Editing an antibody Fv against a HicA family toxin

A lone tyrosine is the only aromatic residue in this site on the type II toxin-antitoxin system HicA family toxin from Oerskovia turbata. It sits on the C-terminal helix, which runs on through basic and hydrophobic residues to an acidic end.

Target sequence: MVSEQKTKDVVKMLTRAGWYRGRTVGSHSTWKSADGSRSVTVPDGHKEISPGVYRKILKAMNQEEE

Starting Fv: VH: QVQLVQSGAEVKKPGSSVKVSCKASGGTFSNYNISWVRQAPGQGLEWMGGIILRRGTINYAQKFQGRVTITADESTSTAYMELSSLRSEDTAVYYCARWTNSEPEEIFWGQGTLVTVSS VL: DIVMTQSPDSLAVSLGERATINCKSSQSIKSSLTQVNKLAWYQQKPGQPPKLLIYWNSFRNSGVPDRFSGSGSGTDFTLTISSLQAEDVAVYYCQQNLNGRSTFGQGTKVEIK

Here is the predicted structure of the unmutated complex.
């Protein structure tokens, strides 16, 4: 139902929300929230983001306290 | 596993008030968001309001503002909804539901509480 | 409050055929943070609480058959049942859940023709 997302669109979403790229290991980077309190691993070396990983990124961004 | 158990059915007269309880178990109550949703016989679902326990934020639907009061007691893990100035059209099943923004798929509903308003 | 308007109010569809339910919001229900639409679809059968089918407009909940899908953008949203089954006879509700507030559509009753 939800399809793969283009990595550039997911990166744009994260950057717009104030998240920033930290350490990169291979094709994966740790992204952190603006205050550094949250993190999520993003395969930003890949062309597309799987629906499962996209859901995890969205959950990390949608903290109950937003 | 989260479970929500509501207080039993009530019969009320017009003009009175009703207070429905919603006792939670499983998980950490202070992290819950509790919504109150009612459904009159043969009618649709109607959001009345909710409480975001972690922040202490309470929101009421515009239609119920001034008649509904939502509270919670963290020591008993229980949320409450009180509806005042009852009318016959307030006859409905009242549900509590637990939800979060980060895990929208993890919604849990109470069993419902029938409130009947009759003369 | 954001008004959610469903159409049609009732729908009769032959077994195995497509059922389409529309939902329109009176204003944007998009998260400013993630840009996802905070739109859910529920199924309700008599005597039961609602069952979540779809969340964030297009994410199917676990255990929900593949014939259910959600789509749409802006303020216009659609629930599609690609091949209606007997067990899909129910009332369907859209719901927005933006910024700690919520509203439901009025519901759409789906029946076998």
């Amino acid at each position: 139902m939800v399809s793969e997302q283009k990595t550039k669109d997911v990166v744009k979403m994260l950057t717009r929300a104030g998240w920033y790229r930290g350490r990169t290991v291979g094709s994966h980077s740790t992204w952190k929230s603006a205050d550094g309190s949250r993190s999520v691993t993003v395969p930003d070396g890949h062309k597309e983001i799987s629906p499962g990983v996209y859901r995890k990124i969205l959950k990390a961004m949608n903290q109950e306290e937003e | 596993q989260v479970q929500l158990v509501q207080s039993g059915a009530e019969v009320k007269k017009p003009g009175s008030s009703v207070k429905v309880s919603c006792k939670a178990s499983g998980g950490t109550f202070s992290n819950y968001n509790i919504s109150w949703v009612r459904q009159a016989p043969g009618q649709g679902l109607e959001w009345m309001g909710g409480i975001i326990l972690r922040r202490g934020t309470i929101n009421y639907a515009q239609k119920f503002q001034g008649r509904v009061t939502i509270t919670a007691d963290e020591s008993t893990s229980t949320a409450y909804m009180e509806l005042s100035s009852l009318r016959s059209e307030d006859t409905a099943v009242y549900y509590c539901a637990r939800w979060t923004n980060s895990e929208p798929e993890e919604i849990f509903w109470g069993q419902g509480t029938l409130v009947t308003v009759s003369s | 409050d954001i008004v959610m308007t469903q159409s049609p109010d009732s729908l009769a569809v032959s077994l195995g055929e497509r059922a389409t339910i529309n939902c329109k919001s009176s204003q944007s229900i998009k998260s400013s943070l993630t840009q996802v639409n905070k739109l859910a679809w529920y199924q309700q059968k008599p005597g039961q609480p609602p069952k979540l089918l779809i969340y964030w407009n297009s994410f199917r909940n676990s255990g929900v058959p593949d014939r259910f899908s959600g789509s749409g953008s802006g303020t216009d949203f659609t629930l599609t049942i690609s091949s209606l089954q007997a067990e899909d006879v129910a009332v369907y509700y859209c719901q927005q859940n933006l910024n700690g507030r919520s509203t439901f559509g009025q519901g759409t009753k789906v029946e076998i023709k």

All structures and binding effects here are computed, not measured. Numbering is sequential along each chain, with no antibody scheme.

At the start, light F59 and W56 in CDR-L2 lie against the target helix, CDR-L1 covers target A17, L58 and M61, and several light residues surround target M1. CDR-H3 touches target N62 and Q63, and heavy E105 forms a salt bridge with target K59. Each mutant is built on and compared with the reference, the best design so far, initially this Fv.

The first mutant combines heavy N101G with light L33G, and it underperforms in silico. Heavy N101 rests against target N62, and light L33 against target A17 and M61. The glycines trade this packing for backbone hydrogen bonds to target N62 and E65. Further hydrogen bonds appear nearby but apparently do not compensate, and the edits are dropped.

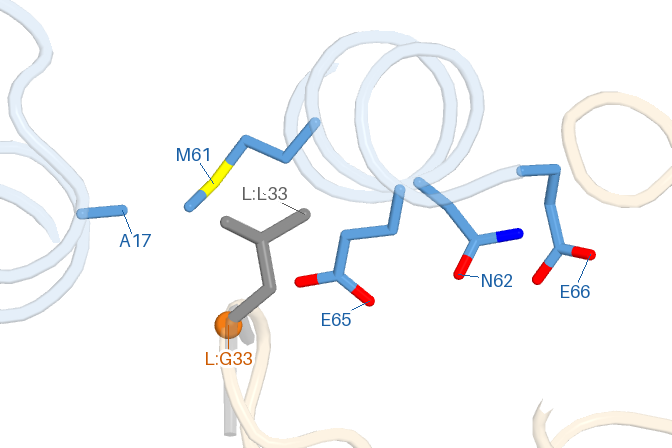
Light L33G, with the old side chain gray, the new residue orange, and target residues including A17, M61 and E65 blue. Throughout, dashed lines are the polar contacts of just the one model drawn; the text counts only contacts that most of the models share.

With heavy R55K and light F59A, predicted binding is much weaker. In the reference, heavy R55 only grazes target E65, whereas light F59 nestles among target V2, Y54, R55 and L58. The mutant cannot be placed reliably. The lost ring is the likelier cause, though the two edits are not separated.

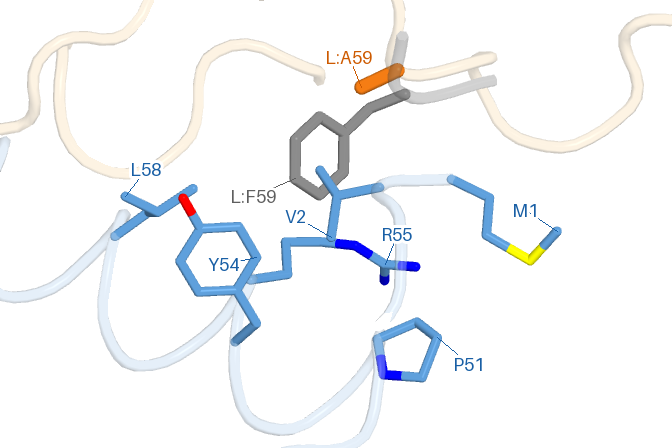
Light F59A with target V2, Y54, R55 and L58.

Heavy S102T, in CDR-H3, gives a poorer predicted binder. The serine sits against target Q63, while the threonine loses that contact and merely brushes target K59 and N62. Its extra methyl may be hard to accommodate.

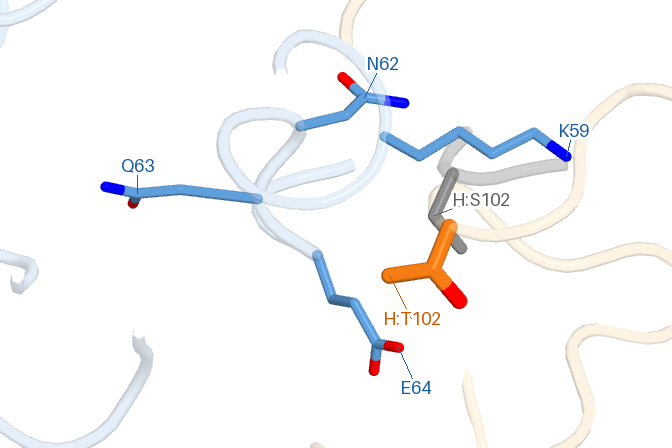
Heavy S102T near target K59, N62 and Q63.

Light F59S alone makes predicted affinity far lower. A small hydroxyl replaces the ring that spans target V2, Y54, R55 and L58, and again no dependable binding mode emerges. This patch seems to need a broad nonpolar surface laid across it.

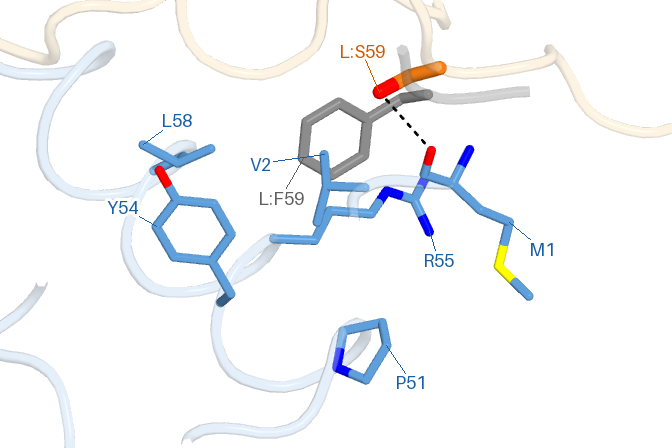
Light F59S with target V2, Y54, R55 and L58.

Pairing heavy N31V with heavy E103Y weakens predicted binding. The valine, in CDR-H1, just reaches target E66, where the asparagine has no lasting contact. The tyrosine leans on target K59, which the glutamate hardly touches, and heavy S102 gains hydrogen bonds to the target backbone. These added contacts do not explain the decline, though removing a negative charge near a lysine could contribute.

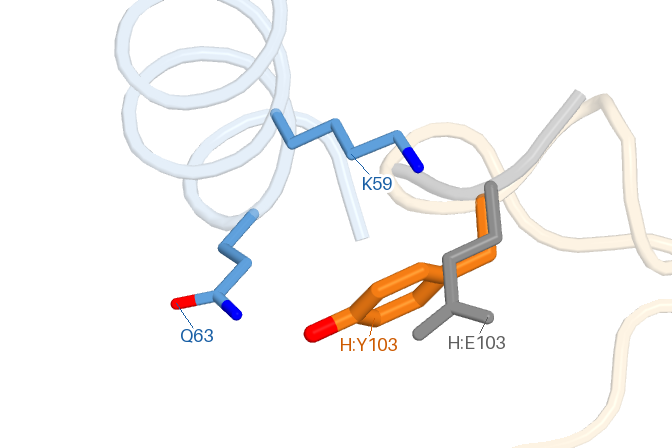
Heavy E103Y beside target K59 and Q63.

Heavy N31L leaves predicted affinity essentially unchanged. Neither side chain engages the target steadily, and a new contact between light L33 and target E65 brings no evident benefit. The starting Fv remains the reference.

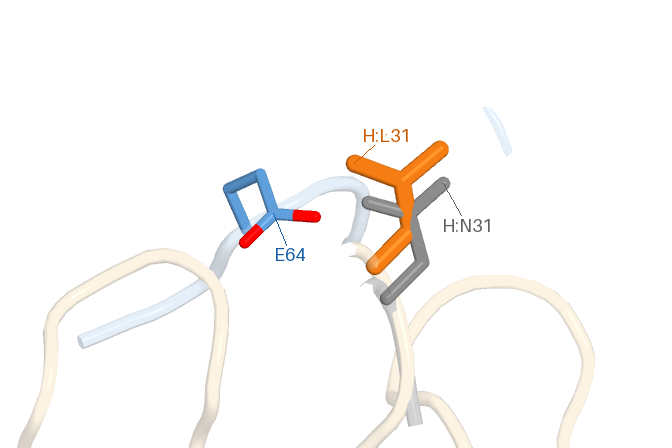
Heavy N31L with target E64.

The mutant carrying heavy E103D and light F59W outperforms the reference in silico. The shorter acid turns a glancing contact with target K59 into a salt bridge. The larger indole keeps target V2, Y54 and R55 and reaches P51, although L58 drops from its contacts here. Either edit could account for the gain, and both are carried forward.

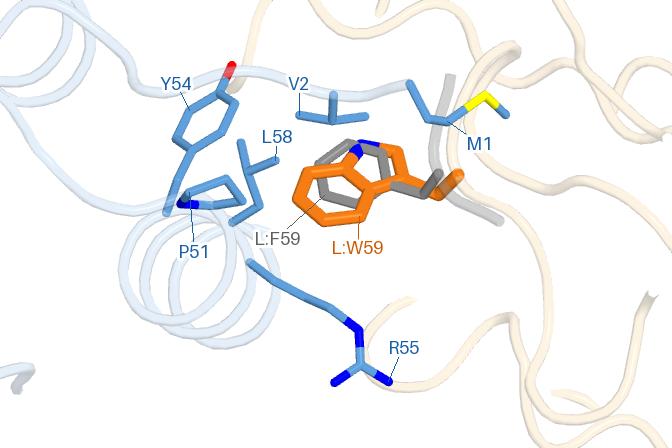
Light F59W among target V2, P51, Y54, R55 and L58.

Predicted affinity is lower with heavy S102N. In the new reference, the serine touches target Q63 and makes both side-chain and backbone hydrogen bonds to target E66. Asparagine retains only the Q63 contact. Together with the threonine result, this suggests a position with little room for anything larger than serine.

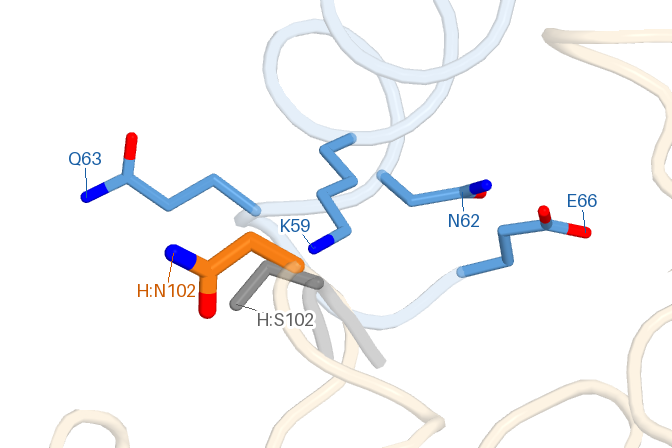
Heavy S102N near target N62, Q63 and E66.

Light L33I, in CDR-L1, is neither a better nor a poorer predicted binder. Leucine contacts target A17 and E65, and isoleucine shifts to target M61, E64 and E65. An unfavorable approach between heavy R54 and target R38 also disappears. The two aliphatic shapes seem roughly interchangeable, and leucine stays.

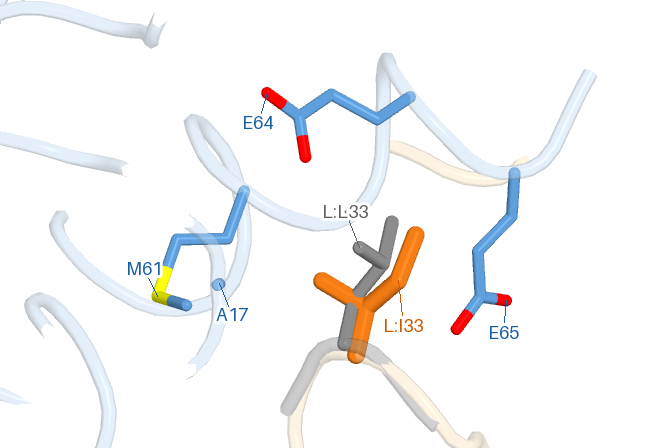
Light L33I with target A17, M61, E64 and E65.

Heavy N101H strengthens predicted binding and joins the reference. The asparagine now engages only target E66, through packing and a backbone hydrogen bond. Histidine keeps both, extends across target N62 and E65, and hydrogen-bonds to E65. Heavy R55 also gains a bond to the backbone of target E64. A ring that can both pack and donate a hydrogen bond plausibly suits this acidic stretch.

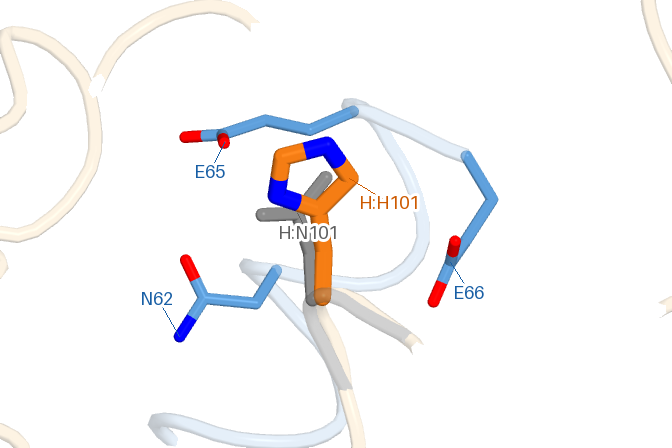
Heavy N101H beside target N62, E65 and E66.

Heavy E105D underperforms in silico. Both acids form salt bridges from CDR-H3 to target R55 and K59, so the contacts alone do not account for the difference. Glutamate's extra methylene may allow better geometry.

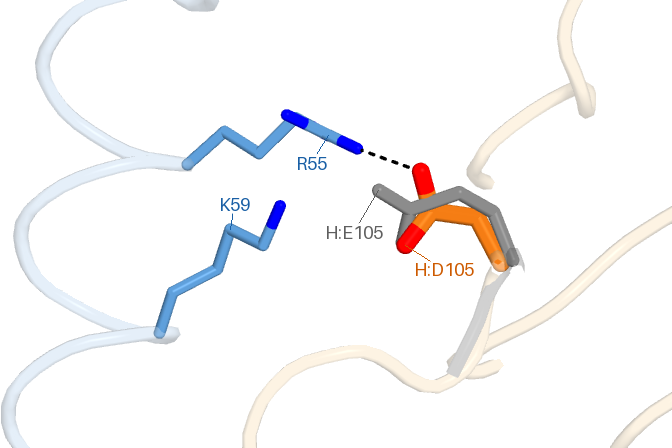
Heavy E105D with target R55 and K59.

At the same position, heavy E105L yields a much poorer predicted binder. Leucine lies against target R55, but both salt bridges vanish. Heavy D103 gains packing with target K59, while heavy H101 loses it with target N62. Read alongside the aspartate, this implies that charge matters most here and reach comes second.

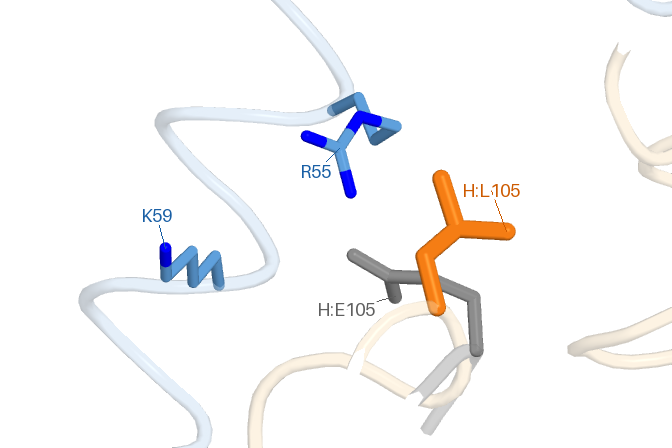
Heavy E105L with target R55 and K59.

When light L33R is combined with light W59Y, predicted binding is far weaker. Arginine gives up leucine's contacts with target A17 and E65 for a salt bridge to target E64. Tyrosine holds target V2 and R55 but loses P51 and Y54. Reduced coverage of that patch is a reasonable suspect, but the arginine may share the blame.

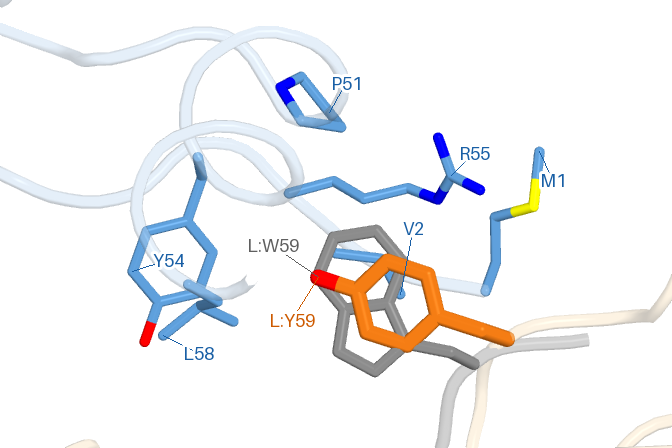
Light W59Y among target V2, P51, Y54 and R55.

Light S31R, in CDR-L1, lowers predicted affinity. The serine hydrogen-bonds to target E65, whereas arginine forms a salt bridge with it and a hydrogen bond to target N62. However, target E65 loses its bond to heavy H101 and its packing with light L33, and heavy R55 releases the backbone of target E64. The long side chain appears to disrupt more than it adds.

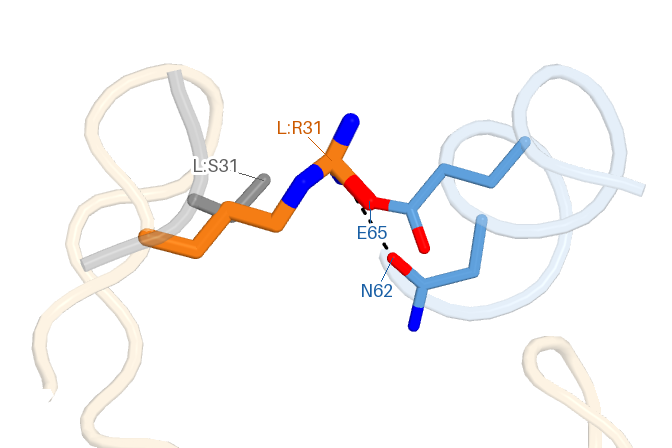
Light S31R beside target N62 and E65.

Light S102G, in CDR-L3, gives higher predicted affinity and is kept. Neither residue has a steady contact with the target. Elsewhere, heavy R55 loses its bond to the target E64 backbone and heavy H101 its packing with target N62, so the contacts leave the gain unexplained. Glycine might let the loop settle differently, but that is conjecture.

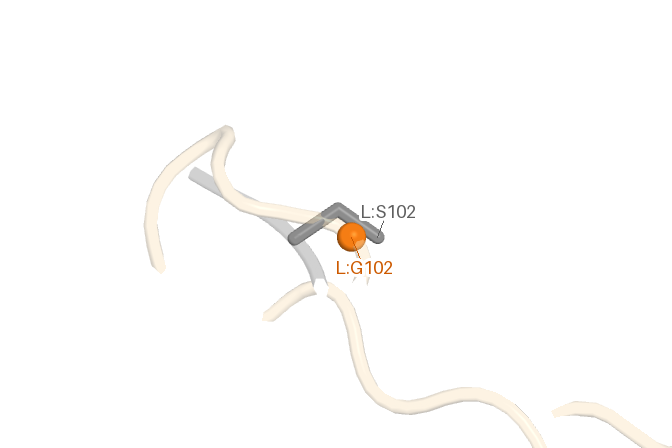
Light S102G, with no target residue near enough to draw.

That mutant is the best design overall. It carries heavy N101H and E103D with light F59W and S102G, its predicted binding is much stronger than that of the starting Fv, and its interface is modelled with confidence.

Final Fv: VH: QVQLVQSGAEVKKPGSSVKVSCKASGGTFSNYNISWVRQAPGQGLEWMGGIILRRGTINYAQKFQGRVTITADESTSTAYMELSSLRSEDTAVYYCARWTHSDPEEIFWGQGTLVTVSS VL: DIVMTQSPDSLAVSLGERATINCKSSQSIKSSLTQVNKLAWYQQKPGQPPKLLIYWNSWRNSGVPDRFSGSGSGTDFTLTISSLQAEDVAVYYCQQNLNGRGTFGQGTKVEIK

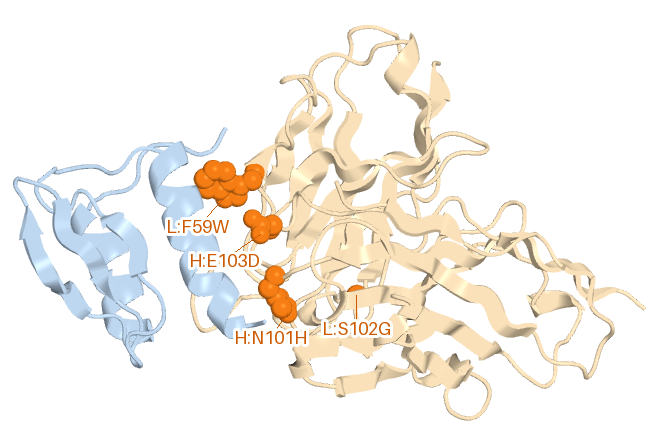
The final complex, with the target pale blue, the Fv pale orange and the side chains that differ from the start as orange spheres.

The predictions favor a binder that matches three features along the target helix. The patch around target V2, P51, Y54, R55 and L58 wants a large aromatic at light 59, tryptophan in the best design, with light T34, V36 and W56 also covering target L58. The basic pair, target R55 and K59, wants acids: glutamate at heavy 105 above all, and possibly aspartate at heavy 103, both of which pair with target K59 in the final model. The acidic end, target E65 and E66, wants closely fitted hydrogen-bond donors, namely histidine at heavy 101 and serines at heavy 102 and light 31, supported by heavy N33, heavy R55 and light K38. Light 33 accepts leucine or isoleucine.

The predictions argue against shrinking light 59, neutralizing or shortening heavy 105, and enlarging either of those serines, even when a bigger side chain offers a new salt bridge.